The target was dephospho-CoA kinase from Fusobacterium nucleatum subsp. nucleatum.

Target sequence: MSIMIIGLTGGIASGKSTVSKYLAEKGFKVYDADKIAKDISEKKSVQEEIISTFGNKILDKNGNIDRKKLKEIVFENKEKLEKLNGIIHPKVINFYKELKEKKTDKVIIFDVPLLFESGIDKFCDKILVVISDYEVQLNRIIERDKINRELAEKIIKSQLSNEERIKKADVVIENNSNLEDLFKKVERFCETI

Starting minibinder: MSYFEKGKEIVREAFEKKKRGEKVDMEYTFAYAAEVMRKEAEKKGKVPPTEEEVFYAYLLYDN

Folding the sequences together gives this model.
């Protein structure tokens, strides 16, 4: 029996986190990308590879990776940042491949903020995208995050447009209204899986 | 050290909120952090990180 993996992503201020939480409350297994990467980074073999790559300067007095030291090094040198990502990215990909081989759930949701940019979409069986109209996104982040319009526009435009997301998606949920309408759309989606 | 400091703080605060069970717009968080880091990199004549690079570097963060 094959597991169906649904990649869940969305635009800024689209309500994707609300959809993710709602799916979890409905009983779906939702895997958060940051939790997956944290679990991977805690594996001894992964830690050994990071230590081998960056050396003893990233260790605390007990010989464990000092995450502050590691971040300081990789964020001061783009080439070192690329090295860290080169270690972690394949492990995330392999986790996904192994997950597809498990036979414990019929449907699994993979909640990934940069689903397309990371290439993780390639390992999903269906892509669910949550979008909101550009002006809705803009008004939401200005009000929520108290930033000016110019900065808000730069931030939204730094990611894929709604048109690009729709093109890559199998299912699109639009969130331009209230939570009740959003949940009705999510319920309809759940009936198809 | 301050080259990426503001961007690092933005992501750190978002992960702390997630640990407390708060809903956090991570798409916004990474885009905002990357934009702040881009401005700092430009001031220093350096190549800024992409959002994806910020994303993977911070996936190891757990405090």
């Amino acid at each position: 029996m094959s597991i169906m993996i649904i990649g869940l992503t969305g635009g800024i201020a689209s309500g994707k986190s609300t959809v993710s939480k709602y799916l979890a409350e409905k009983g779906f297994k939702v895997y958060d990308a940051d939790k997956i990467a944290k679990d991977i980074s805690e594996k001894k073999s992964v830690q050994e590879e990071i230590i081998s790559t960056f050396g003893n300067k990233i260790l605390d007095k007990n010989g464990n990776i000092d995450r502050k030291k590691l971040k300081e090094i990789v964020f001061e040198n783009k080439e070192k940042l690329e090295k860290l990502n080169g270690i972690i990215h394949p492990k995330v990909i392999n986790f996904y491949k192994e997950l597809k081989e498990k036979k414990t759930d019929k449907v699994i949701i993979f909640d990934v903020p940069l689903l397309f940019e990371s290439g993780i979409d390639k390992f999903c069986d269906k892509i669910l995208v949550v979008i909101s109209d550009y002006e809705v996104q803009l008004n939401r982040i200005i009000e929520r995050d108290k930033i000016n319009r110019e900065l808000a526009e730069k931030i939204i435009k730094s990611q894929l447009s709604n048109e690009e997301r729709i093109k890559k998606a199998d299912v699109v949920i639009e969130n331009n209204s209230n939570l009740e309408d959003l949940f009705k759309k999510v319920e309809r989606f759940c009936e198809t899986i | 050290m301050s080259y990426f400091e503001k961007g690092k703080e933005i992501v750190r605060e978002a992960f702390e909120k997630k640990k407390r069970g708060e809903k956090v717009d991570m798409e916004y968080t990474f885009a905002y952090a990357a934009e702040v880091m881009r401005k700092e990199a430009e001031k220093k004549g350096k190549v800024p990180p992409t959002e994806e690079e910020v994303f993977y570097a911070y996936l190891l963060y757990d405090n």

All structures and effects on binding described here were predicted computationally rather than measured.

## Variant 1

K23P+E52L left predicted affinity essentially unchanged. Proline cost a binder loop its hydrogen bond to target Thr18, while Leu52 in helix 3 settled against target His89, Leu114 and Ser118, a patch the glutamate had only grazed. Loss and gain may have cancelled, and the starting design remained the running best.

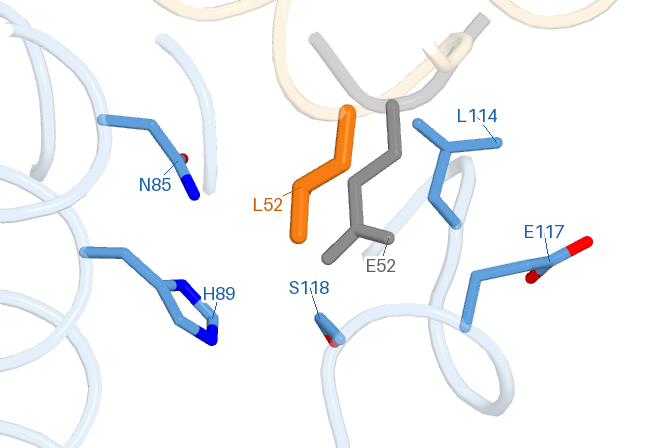
E52L near target His89, Leu114 and Ser118, with the old side chain gray, the new one orange and target residues blue. Throughout, dashed lines are the polar contacts of just the one model drawn; the discussion ignores those that don't recur across predictions.

## Variant 2

Predicted affinity was far lower with E27P+Y32W+P48S, and no reliable complex emerged. In helix 2, binder Glu27 had formed a salt bridge with target Lys16, and Tyr32 had touched target Ile155; the backbone of loop residue Pro48 had hydrogen-bonded to target Lys78. The new proline may have distorted helix 2, although its effect was not isolated.

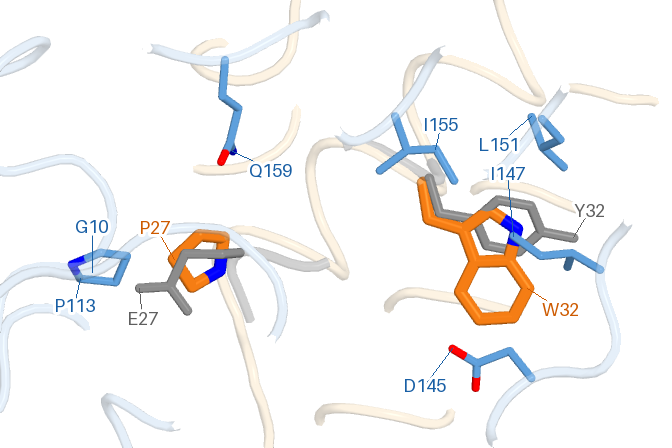
E27P and Y32W with target Pro113, Ile155 and Gln159.

## Variant 3

F4L+Y28K+A57L gave much lower predicted affinity and no dependable pose. Binder Phe4 and Ala57 had both touched target Phe75, while Tyr28 had lain among target Ile12, Ile141, Asp145 and Ile155. A charged lysine plausibly suited that largely hydrophobic pocket poorly.

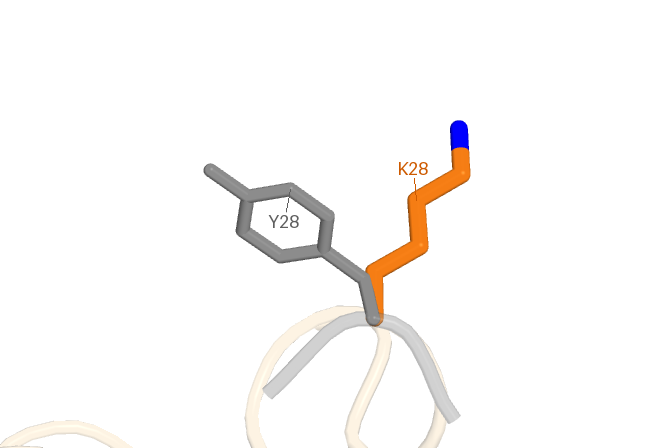
Y28K, with the old binder superimposed on the new pose.

## Variant 4

With L60I+Y61L, predicted affinity was higher, making this the running best. Near the end of helix 3, Ile60 retained contact with target Ser41 and Ile88 but gave up Leu84 and a backbone hydrogen bond to Arg67. Leu61 reached target Leu70 as well as Lys71, which the tyrosine had touched. These aliphatic side chains may together have seated the helix better.

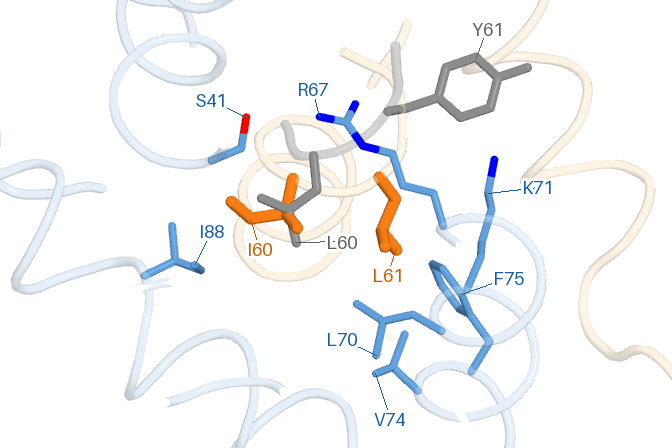
L60I and Y61L beside target Ser41, Leu70, Lys71 and Ile88.

## Variant 5

K8L+K46L lowered predicted affinity. Leu8 in helix 1 preserved the lysine's contacts with target Lys71 and Phe75, but Leu46 could not replace a hydrogen bond to the backbone of target Glu76. Binder Pro48 also lost its bond to target Lys78, suggesting a less firmly anchored loop.

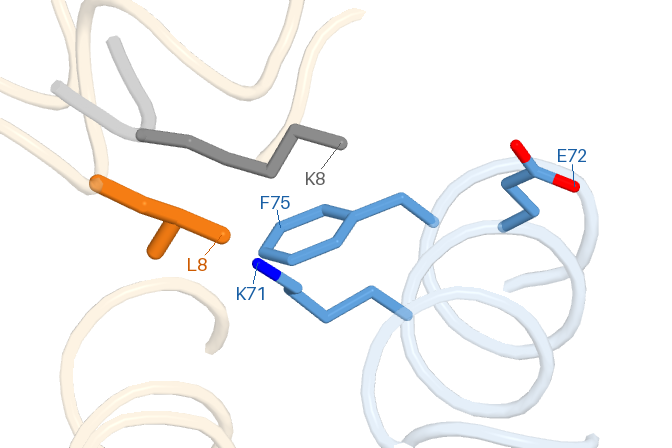
K8L beside target Lys71, Glu72 and Phe75.

## Variant 6

Predicted affinity was lower for Y3D+E27Q. Asp3 kept the tyrosine's contact with target Glu76, adding a backbone hydrogen bond there and a contact with Asn77. Gln27 hydrogen-bonded to the backbone of target Gly10, but the salt bridge to Lys16 disappeared. The new bonds perhaps failed to compensate for that charge pair.

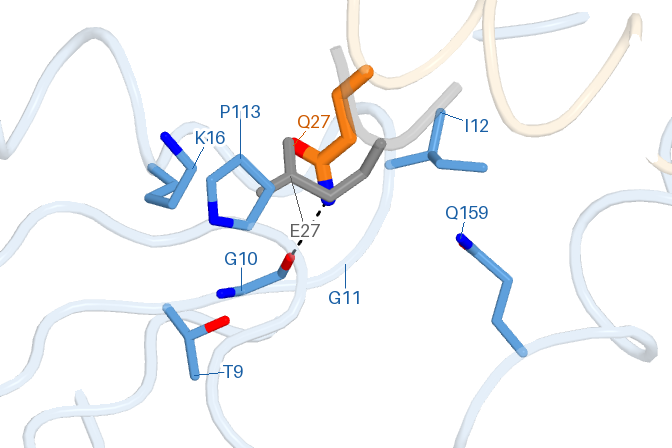
E27Q among target Gly10, Ile12, Lys16 and Pro113.

## Variant 7

E53Q+L61Q resulted in lower predicted affinity and a shifted pose. Position 53 exchanged its salt bridge with target Lys78 for hydrogen bonds to the backbone of Val74 and Phe75. Polar Gln61 lost the leucine's contact with target Leu70. Either change could have unsettled helix 3.

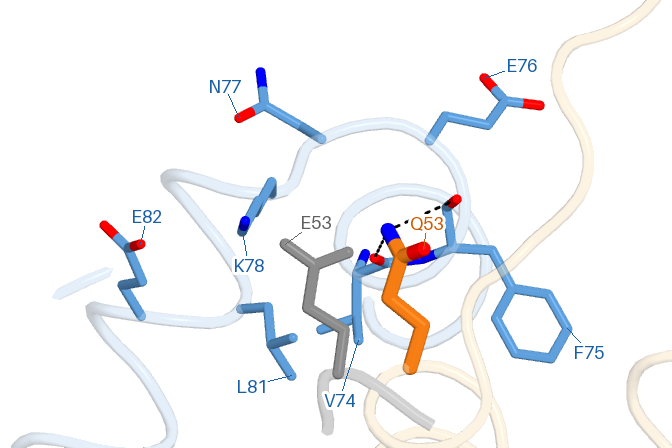
E53Q near target Val74, Phe75 and Lys78.

## Variant 8

F4Y+K8L+E51P had slightly higher predicted affinity and became the running best. Tyr4 added target Lys71 to the existing Phe75 contact, whereas Leu8 retained only Lys71 of that pair. Pro51 traded hydrogen bonds with target Ser158 and Gln159 for packing against Leu114. Proline often suits the start of a helix, but the small gain could not be assigned to one substitution.

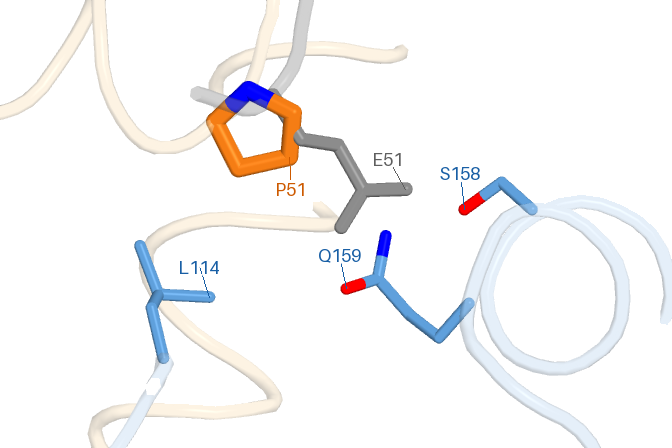
E51P with target Leu114, Ser158 and Gln159.

## Variant 9

For E27D+V47I+E53Q, predicted affinity was lower. The shorter Asp27 still paired with target Lys16 but no longer reached Gly10 or Ile12. Ile47, like valine, rested against target Lys78, while Gln53 lost the salt bridge to it. Both variants containing E53Q had thus fared worse, hinting that this bridge mattered.

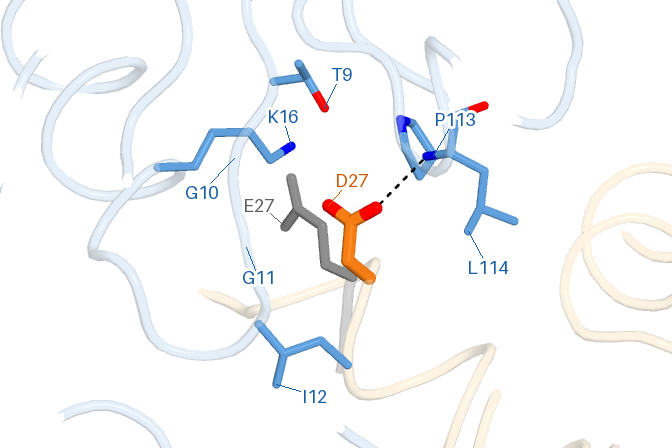
E27D among target Gly10, Ile12, Lys16 and Leu114.

## Variant 10

E27F+Y28M sharply lowered predicted affinity, and the binder could not be placed with confidence. Phenylalanine offered no polar partner for target Lys16, and methionine removed the ring that had lain among target Ile12, Ile141 and Ile155. Either loss might have been responsible.

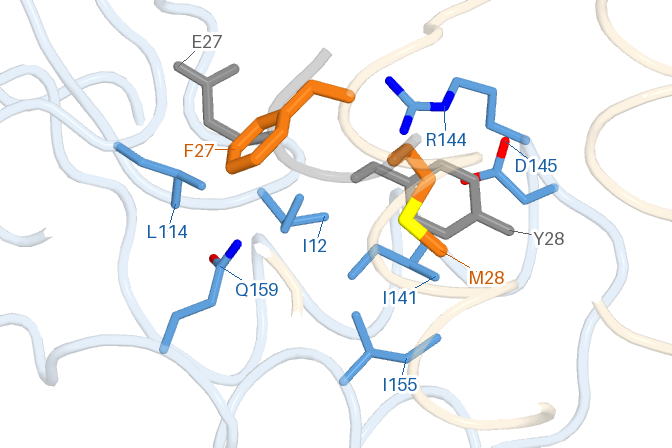
E27F and Y28M with target Ile12, Ile141 and Ile155.

## Variant 11

Predicted affinity was higher with K23P+Y32H+E52L, which became the running best. Pro23 gave up contacts with target Ser17, Thr18 and Lys21, while His32 touched target Ile155 as tyrosine had. Leu52 lost a hydrogen bond to target His89 but stayed against Leu114 and Ser118, and binder Asn63 gained a hydrogen bond to target Glu42. These contacts did not clearly explain the gain. Since K23P+E52L had been neutral earlier, its effect may have depended on the other substitutions now present.

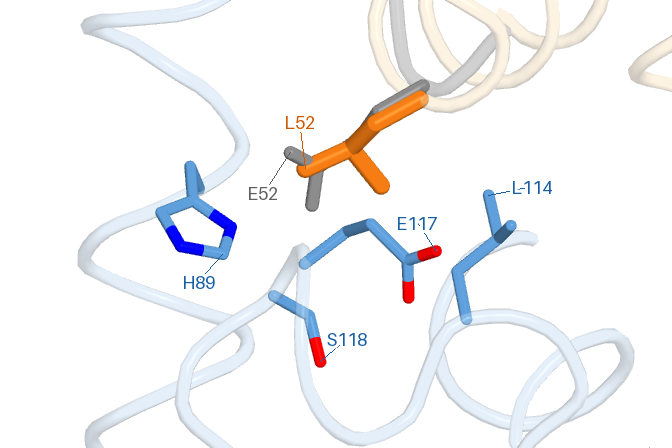
E52L beside target His89, Leu114, Glu117 and Ser118.

## Variant 12

Y4F+D25F+Y28E produced far lower predicted affinity, with no trustworthy pose. Position 4, beside target Phe75, merely regained its original residue. D25F removed a loop carboxylate that had paired with target Arg144 and hydrogen-bonded to the Ala13 backbone. Y28E introduced negative charge where a ring had met target isoleucines and Asp145, probably an unfavorable exchange.

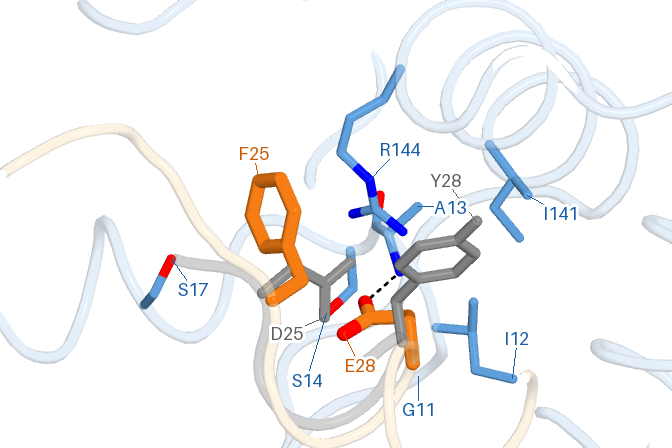
D25F and Y28E with target Ile12, Ala13, Ile141 and Arg144.

## Variant 13

E27Y+Y28W+H32F made little difference to predicted affinity and was not carried forward. Tyr27 lacked the salt bridge to target Lys16 but hydrogen-bonded to Glu117 and Arg165, possibly in compensation. Trp28 occupied the same pocket as tyrosine, adding a hydrogen bond to target Asp145, and Phe32 maintained contact with target Ile155.

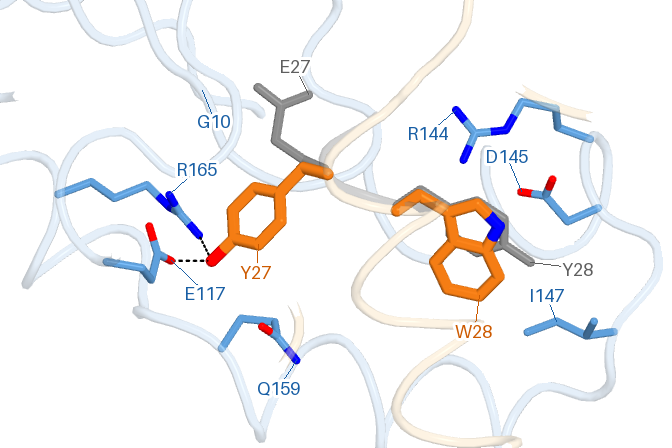
E27Y and Y28W near target Glu117, Asp145 and Arg165.

## Variant 14

With H32Y+T50Q, predicted affinity stayed about level, and the running best was retained. Either ring at position 32 lay against target Ile155, and loop position 50 only brushed target Lys78 before and after. Histidine itself therefore seemed unlikely to explain the gain in variant 11.

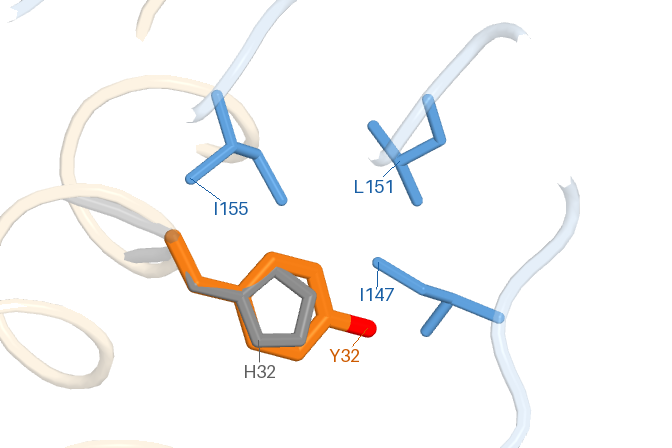
H32Y beside target Ile147, Leu151 and Ile155.

## The resulting design

Variant 11 was the best overall, with a confidently modelled interface and far higher predicted affinity than the start. It carried F4Y+K8L+K23P+Y32H+E51P+E52L+L60I+Y61L.

Final sequence: MSYYEKGLEIVREAFEKKKRGEPVDMEYTFAHAAEVMRKEAEKKGKVPPTPLEVFYAYLILDN

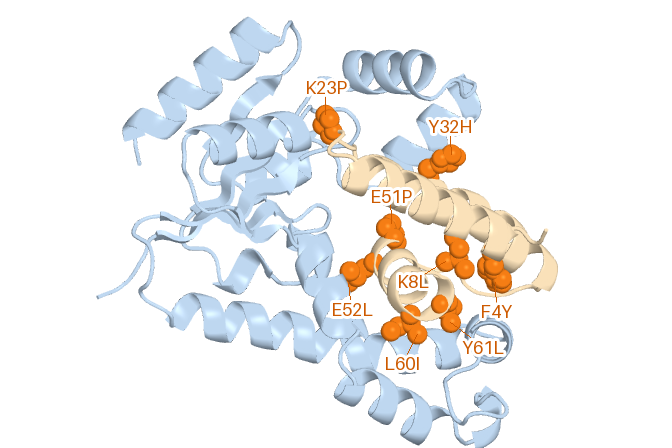
The final complex, with the target pale blue, the binder pale orange and side chains differing from the start as orange spheres.

Because substitutions always came in groups, preferences at single positions remained inferences. The predictions favored a large aromatic residue at binder position 28, among the target's isoleucines, and aspartate at 25 facing target Arg144. At 27 they favored glutamate paired with target Lys16, although tyrosine with other hydrogen-bond partners was tolerated. Position 32 accepted histidine, tyrosine or phenylalanine.

Along helix 3, the predictions favored nonpolar Pro51 and Leu52 against target Leu114, Glu53 opposite target Lys78, and aliphatic Ile60 and Leu61 against target Ile88 and Leu70, respectively. Binder Tyr56 contacted target Asn85, Ile88, His89 and Val92 but was never varied. In helix 1, an aromatic residue at position 4 covered target Phe75. The combinations to avoid, on these predictions, were those that removed the ring at 28, the carboxylate at 25 or 53, or the lysine at 46, or that placed proline, phenylalanine, glutamine or aspartate at 27.